# Nanobody substitutions against a bacterial toxin

A lone tryptophan sits beside two glutamates at one end of the site on this bacterial toxin. The rest of the site takes in a strand of mixed hydrophobic and acidic residues, a short helix and the C-terminal tail. All structures and binding effects described here came from computation rather than experiment.

Target sequence: MDIHHTARRHGIDDETILHAINHALTVIDLEPDADPPKVLAIGPDHAGNLLEIVWLELAEGAELVIHAMPLRQVFYDLLGPPREDTL

Starting nanobody: EVQLVESGGGLVKPGGSLRLSCAASGFTSRRRPMAWFRQAPGKEREFVSKIDPNGNTYYADSVKGRFTISRDNAKNSLYLQMNSLRAEDTAVYYCARLAIRLGELLFIWGQGTLVTVSS

Here is the predicted structure of the unmutated complex.
């Protein structure tokens, strides 16, 4: 898993990003028809503070992290149950 | 397009075994929570089993000890090994994953595979 410099924009270091991914509470497809696929993980730093991390799934299973920051409060609903709405 | 395809369903006698497969395409199933659900005729869809991002497995009480969920990252596939099958296990079985679409958290389902347990 590679980390793009844009992922460091909010001051989360690479080791902390990888820790959060490896201890993720959930992993969710962002806009499942996106190309390349975008993946959101919500996971803790070493102190237990929740981070939002986004990576792209590239060719041959390559993964590129493009976003990492403290989980914004407006997104806490993503930890709730999925909606039942049909497509 | 459909990105989850279930297979391996069929007719089996009580006490028999089946192995369901779910082939994922267009994304890597590694790290993702994946689940099996089932829907019997006239009933609501119900949880069967899940595997979380860390590889931990969970089962509904009705299937615990008889069913085993597993994942093969090399084949980008999810499996459900079903042993000691009973008539009440008759259902359409669905593979599921989580997604956000238009800001909403939802399940993305495959088309399902029919399992019939009958004499």
């Amino acid at each position: 898993m590679d980390i793009h410099h844009t992922a460091r924009r909010h001051g989360i270091d690479d080791e902390t990003i990888l820790h959060a991914i490896n201890h993720a509470l959930t992993v969710i497809d962002l806009e499942p028809d996106a190309d390349p696929p975008k993946v959101l993980a919500i996971g803790p730093d070493h102190a237990g503070n929740l981070l939002e991390i986004v990576w792209l799934e590239l060719a041959e299973g390559a993964e590129l992290v493009i976003h990492a920051m403290p989980l914004r409060q407006v997104f806490y609903d993503l930890l709730g149950p999925p909606r039942e709405d049909t497509l | 397009e459909v990105q989850l395809v279930e297979s391996g369903g069929g007719l089996v006698k009580p006490g028999g075994s089946l192995r369901l497969s779910c082939a994922a395409s267009g994304f890597t199933s590694r790290r993702r929570p994946m689940a099996w659900f089932r829907q019997a005729p006239g009933k609501e869809r119900e949880f069967v089993s899940k595997i979380d991002p860390n590889g931990n497995t969970y089962y509904a009480d009705s299937v615990k000890g008889r069913f085993t969920i597993s994942r093969d990252n090399a084949k980008n596939s999810l499996y459900l090994q079903m042993n000691s099958l009973r008539a009440e296990d008759t259902a359409v079985y669905y593979c599921a994953r989580l997604a956000i679409r238009l800001g909403e958290l939802l399940f993305i389902w495959g088309q399902g595979t029919l399992v019939t347990v009958s004499s």

Numbering runs sequentially along each chain and follows no antibody scheme. Each variant was made from, and compared with, the best design so far, called the template. All substitutions were in the binder.

## Proline in place of Arg31

With proline in place of Arg31 in CDR1, predicted affinity rose. The arginine had rested against target Ile21 and Trp55 and paired with Glu63, whereas proline only grazed target Val27. The pose shifted: binder Ser29 gained a hydrogen bond to target Trp55, and binder Phe27 reached target Gly61, although backbone hydrogen bonds from binder Thr28 and Leu98 were lost. The benefit probably came from this reseating, and Pro31 was carried forward.

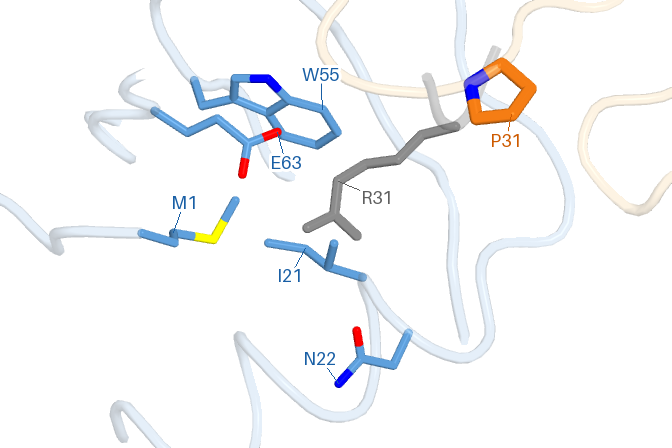
Proline (orange) in place of Arg31 (gray), with target Ile21, Trp55 and Glu63 (blue). Only one of the repeated predictions is pictured each time, with dashes for its possible hydrogen bonds; the text goes by what most predictions agree on, which may be fewer bonds.

## Alanine in place of Ser29, valine in place of Ile51

Alanine in place of Ser29 in CDR1, with valine in place of Ile51 in CDR2, was computed to be unfavorable. Serine had hydrogen-bonded to target Trp55, Glu57 and Glu63, while alanine, lacking the hydroxyl, merely brushed the glutamates. Neither residue at position 51 made steady contact, so the lost hydrogen bonds were the likelier cause. The template stood.

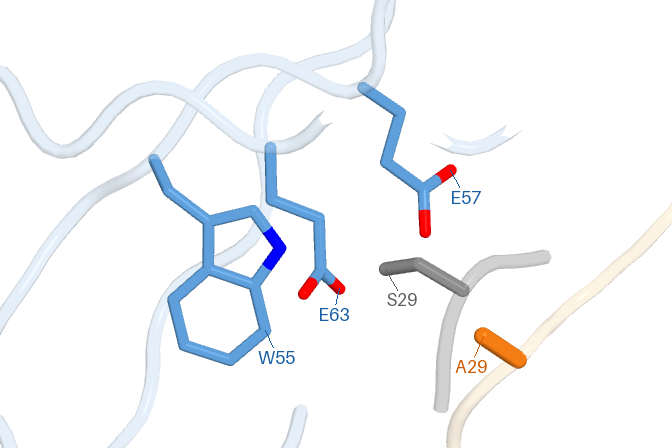
Alanine in place of Ser29, with target Trp55, Glu57 and Glu63.

## Leucines in place of Ile51 and Arg101

Leucines in place of Ile51 in CDR2 and Arg101 in CDR3 reduced predicted binding. Leu101 still lay against target Pro32 but could not replace arginine's salt bridge to Asp33, which plausibly explained the decline. Position 51 again had no steady partner, and binder Lys50 lost contact with target Leu87. Neither substitution was kept.

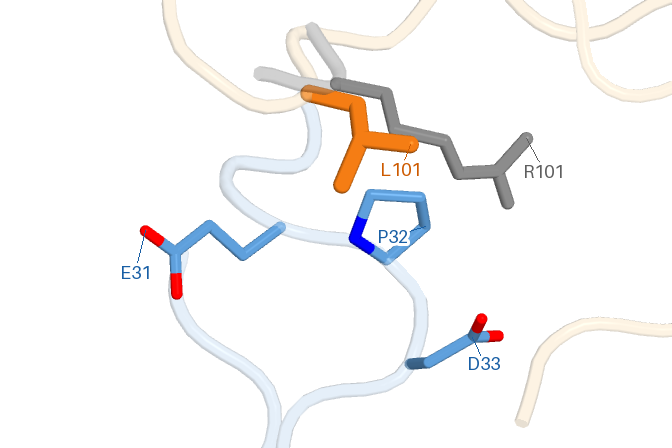
Leucine in place of Arg101, with target Glu31, Pro32 and Asp33.

## Valine in place of Gly103

Valine in place of Gly103 in CDR3 improved the modelled interface. Glycine had only skimmed target Glu31, while valine met Val74 on the target's helix, presumably burying some hydrophobic surface. Binder Ala99 also settled against target Asp29. Val103 entered the template.

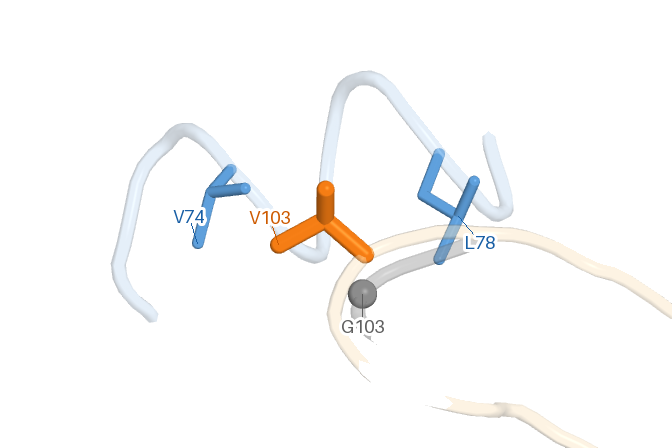
Valine in place of Gly103, with target Val74 and Leu78.

## Isoleucine, phenylalanine and lysine in place of Pro53, Asn54 and Phe107

A variant with isoleucine in place of Pro53, phenylalanine in place of Asn54 and lysine in place of Phe107 was more likely to bind, by the model. In CDR2, Ile53 kept proline's contacts with target Thr26 and Val27 and added Leu25. Phe54 also leaned on Leu25, giving up a hydrogen bond to the backbone of target Ala24.

In CDR3, Lys107 retained little of phenylalanine's contact with target Leu87, which binder Ala35 now met. Binder Glu1 and Val2 also engaged target Asp33 and Pro32, respectively. Broader hydrophobic cover of the strand may have helped, but no substitution was isolated. All three were carried forward.

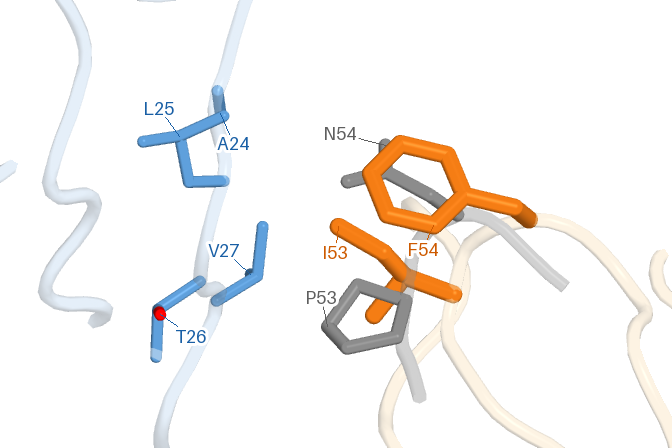
Isoleucine in place of Pro53 and phenylalanine in place of Asn54, with target Ala24 through Val27.

## Tyrosine in place of Lys107

Tyrosine in place of Lys107 left predicted binding essentially unchanged. Where lysine had hardly reached target Leu87, tyrosine lay against it and hydrogen-bonded to its backbone. The added contacts brought no clear benefit, and Lys107 stayed.

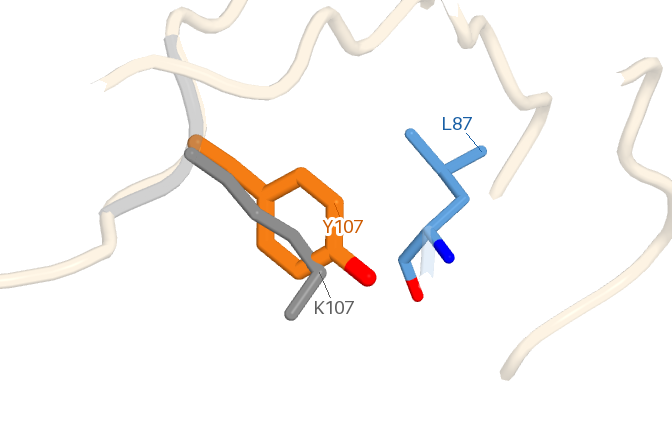
Tyrosine in place of Lys107, with target Leu87.

## Glycine in place of Arg32, leucine in place of Phe54

Predicted affinity fell sharply with glycine in place of Arg32 in CDR1 and leucine in place of Phe54 in CDR2. The variant could not be placed reliably on the target and was dropped. Arg32 had formed salt bridges with target Asp29 and Glu57 while lying across Val27 and Val39, and Phe54 had covered target Leu25. Losing the arginine looked the more serious change, though this pair could not separate the effects.

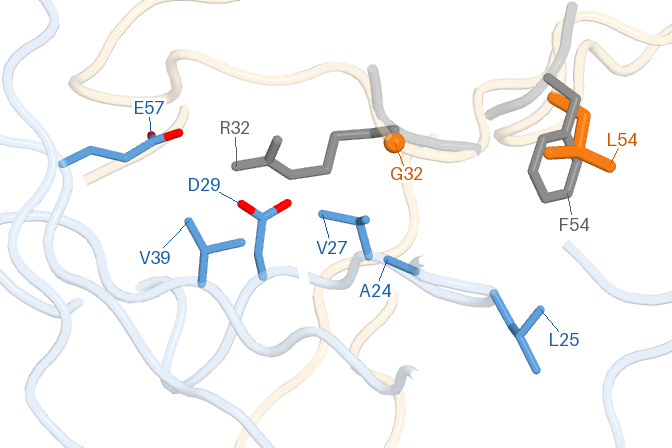
Glycine in place of Arg32 and leucine in place of Phe54, laid onto the template's pose, with target Leu25, Val27, Asp29, Val39 and Glu57.

## Asparagine in place of Phe27

Asparagine in place of Phe27 in CDR1 was computed to be strongly unfavorable. No dependable pose emerged, and Phe27 was retained. Its contact with target Ala59 in this template seemed too modest to explain the result. A hydrophobic side chain here may also have supported the shape of CDR1.

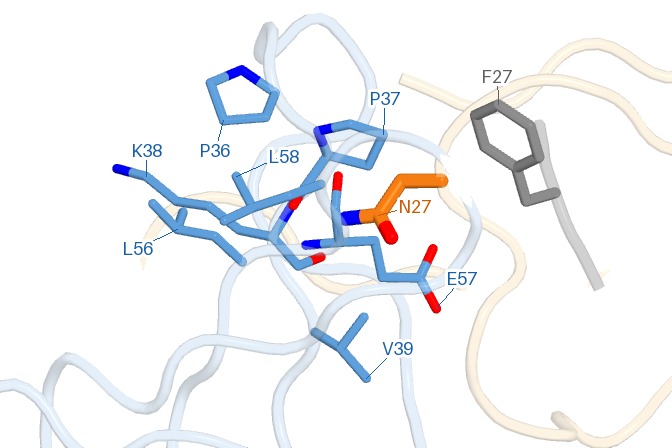
Asparagine in place of Phe27, laid onto the template's pose, with target Pro36 through Val39 and Leu56 through Leu58.

## Histidine in place of Arg32

Histidine in place of Arg32 made the nanobody far less likely to bind, by the model. This time a change at position 32 alone was enough to leave the pose uncertain. Histidine is shorter and mostly uncharged, so it probably could not span target Asp29 and Glu57 as arginine had. Arg32 remained.

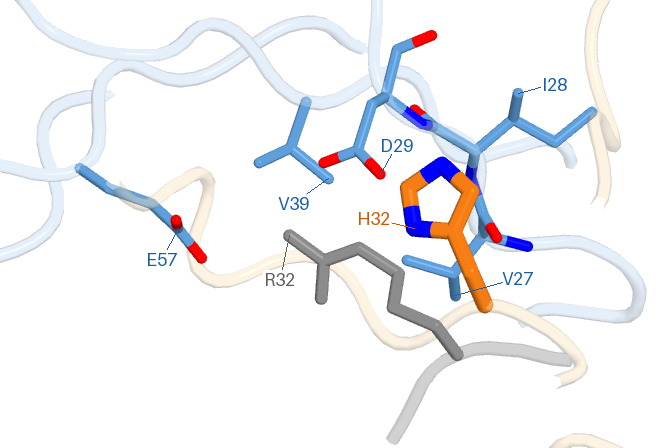
Histidine in place of Arg32, laid onto the template's pose, with target Val27, Asp29, Val39 and Glu57.

## Tyrosine in place of Phe54, glycine in place of Val103

Tyrosine in place of Phe54, together with glycine in place of Val103, improved predicted binding. Tyr54 exchanged packing against target Leu25 for a hydrogen bond to the Ala24 backbone. Gly103 gave up target Val74 and only brushed Glu31 and Leu78. Binder Phe27, Lys50 and Ile53 gained contacts with target Gly61, Glu84 and Ala24, respectively, while binder Glu1 left target Asp33.

Since valine had earlier outperformed glycine, tyrosine was the more plausible source of the gain, although the surrounding design had changed in between. Both substitutions entered the template.

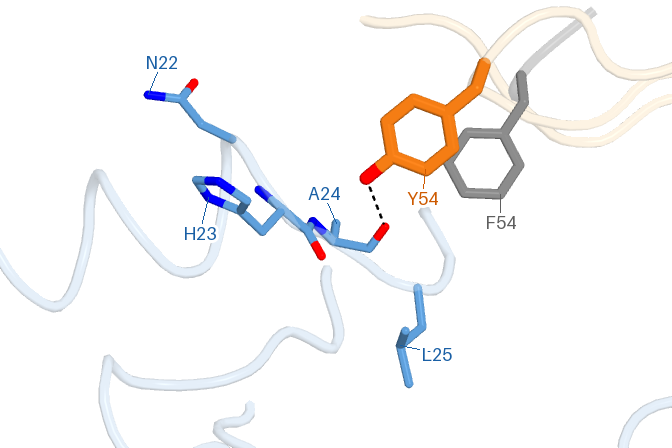
Tyrosine in place of Phe54, with target Asn22 through Leu25.

## Methionine, arginine and isoleucine in place of Arg30, Leu102 and Gly103

With methionine in place of Arg30, arginine in place of Leu102 and isoleucine in place of Gly103, the modelled interface deteriorated severely. The variant had no trustworthy pose and was set aside. In CDR1, Arg30 had lain against target Ile21 and Trp55 and paired with Glu63. In CDR3, the Leu102 backbone had hydrogen-bonded to target Glu31, and Gly103 had made only glancing contact. Methionine could not keep the salt bridge, but crowding in CDR3 was also a possible cause.

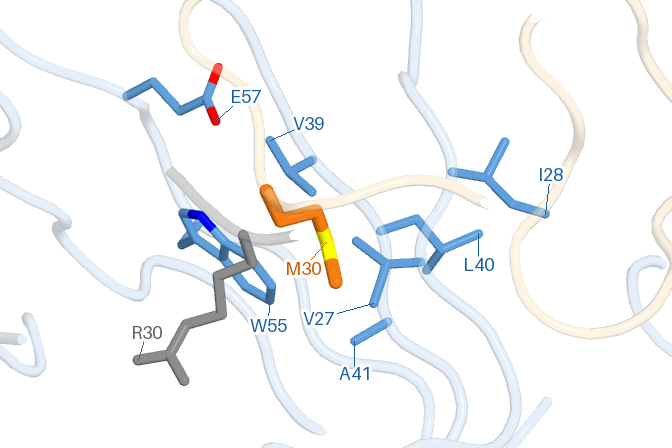
Methionine in place of Arg30, laid onto the template's pose, with target Val27, Val39, Trp55 and Glu57.

## Leucine in place of Phe27

Leucine in place of Phe27 was computed to be roughly neutral. The ring's contact with target Gly61 gave way to a faint one with Glu57. Set beside the asparagine result, this suggested that hydrophobic character mattered more here than any particular target contact. The template kept Phe27.

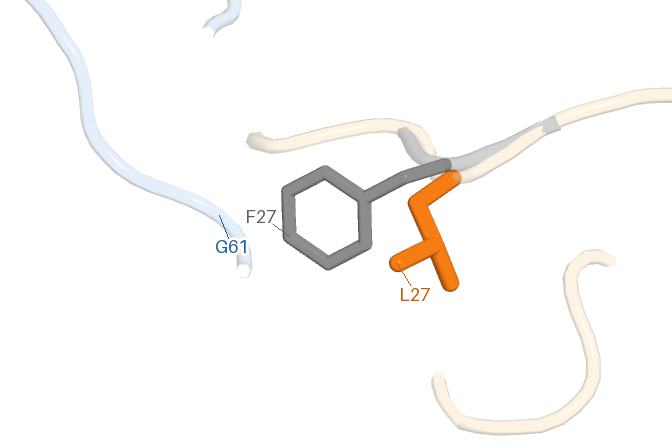
Leucine in place of Phe27, with target Gly61.

## Valine, asparagine and histidine in place of Ile53, Tyr54 and Lys107

Valine in place of Ile53, asparagine in place of Tyr54 and histidine in place of Lys107 greatly reduced predicted binding. Val53 held target Thr26 and Val27 but lost Ala24, and Asn54 lacked tyrosine's hydrogen bond to that residue. His107 rested on target Leu87, while framework Phe47 of the binder lost target Thr86. The shorter CDR2 side chains may have loosened the hold around Ala24. None was kept.

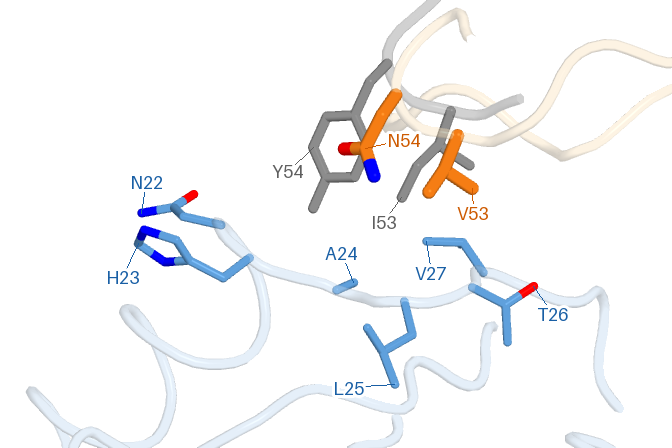
Valine in place of Ile53 and asparagine in place of Tyr54, with target Asn22 through Val27.

## Asparagine, glutamate and arginine in place of Tyr54, Leu106 and Lys107

Predicted affinity fell steeply with asparagine in place of Tyr54, glutamate in place of Leu106 and arginine in place of Lys107. Asn54 lost the bond to target Ala24 and found no steady partner. In CDR3, Glu106 grazed target Pro32 where leucine had made no lasting contact, and Arg107 hydrogen-bonded to the backbone of target Asp85. Binder Phe47, Lys50 and Tyr58 exchanged or lost contacts along the target's tail.

Losing Tyr54 was common to this variant and the previous one, though adding negative charge near an acidic target could also have hurt. The template stood.

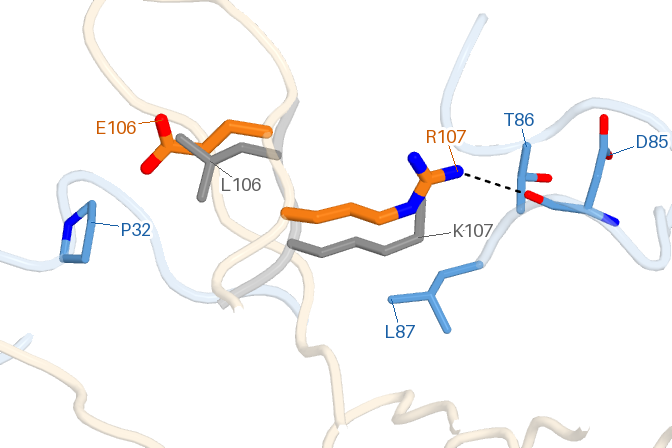
Arginine in place of Lys107 and glutamate in place of Leu106, with target Pro32, Asp85, Thr86 and Leu87.

## Tyrosine in place of Pro31, lysine in place of Arg97

Tyrosine in place of Pro31 in CDR1 and lysine in place of Arg97 in CDR3 made binding much less likely, by the model. Direct contacts did not explain this, since Tyr31 still skimmed target Val27 and Lys97 kept the salt bridge to target Asp29. Elsewhere, binder Ser29 lost its hydrogen bond to target Trp55, and binder Phe27 and Phe47 lost target Gly61 and Asp85. The two CDR1 contacts had first appeared with proline, hinting at a change in loop shape, but lysine could not be excluded as a cause. Both substitutions were dropped.

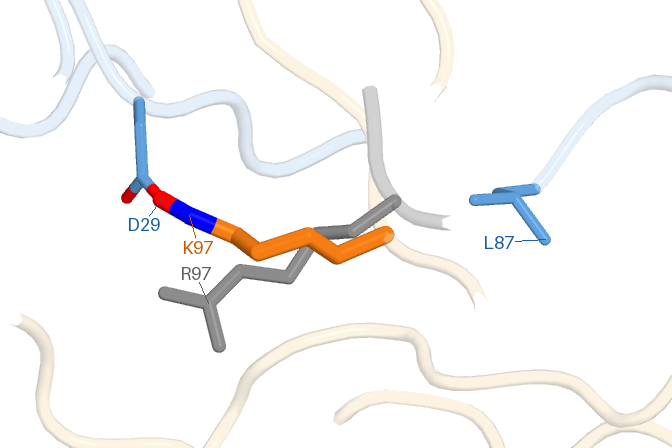
Lysine in place of Arg97, with target Asp29 and Leu87.

## Tyrosine in place of Leu102

With tyrosine in place of Leu102 in CDR3, predicted affinity stayed about level. Both residues hydrogen-bonded to target Glu31 through their backbone, which probably explained the tolerance. Leu102 was retained.

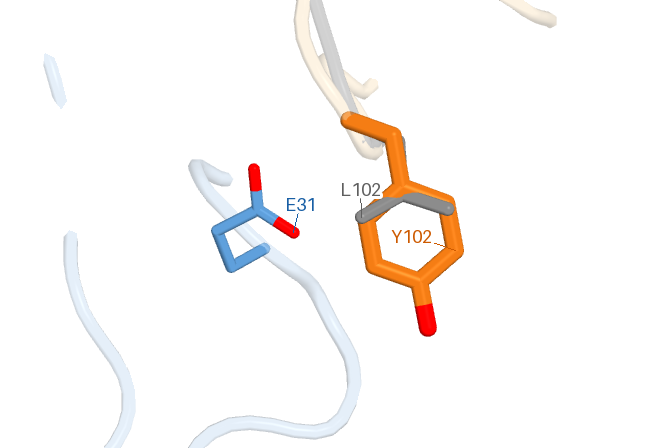
Tyrosine in place of Leu102, with target Glu31.

## The final design and what the predictions favored

The best design was the variant that introduced Tyr54 and restored Gly103. It differed from the start by Pro31, Ile53, Tyr54 and Lys107, with far better predicted binding and a confidently modelled interface.

Final nanobody: EVQLVESGGGLVKPGGSLRLSCAASGFTSRPRPMAWFRQAPGKEREFVSKIDIYGNTYYADSVKGRFTISRDNAKNSLYLQMNSLRAEDTAVYYCARLAIRLGELLKIWGQGTLVTVSS

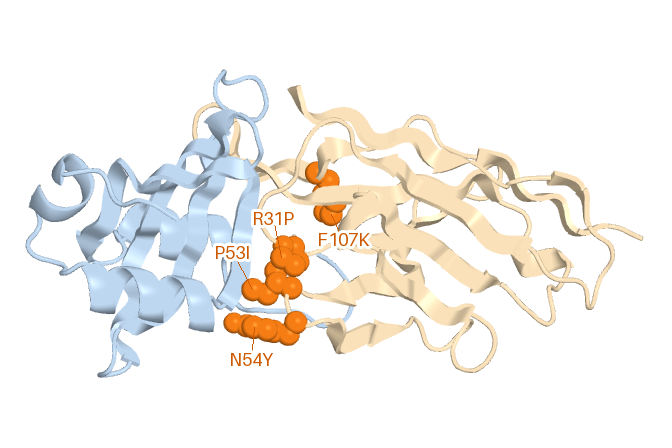
The final complex, with the target pale blue, the binder pale orange and the side chains that differ from the start as orange spheres.

The predictions favored a binder that met the target's acidic residues with positive charges and hydrogen-bond donors. The clearest case was binder Arg32, spanning target Asp29 and Glu57. Combined substitutions gave less direct support to the binder's Ser29 hydroxyl and to Arg30, Arg97 and Arg101, which paired with target Glu63, Asp29 and Asp33, respectively. They also favored proline at 31, a hydrophobic residue at 27, and Ile53 with Tyr54 against target Ala24 through Val27.

Binder Ile100, never varied, bonded backbone to backbone with target Asp29 and Glu31 and sat among Ile28, Leu30, Phe75 and Leu78. Binder positions 102 and 107 each accepted tyrosine, and the preference at 103 remained unsettled. The predictions argued most clearly against a short, uncharged residue at 32 or a small polar one at 27, and more tentatively against shortening the side chains at 53 and 54.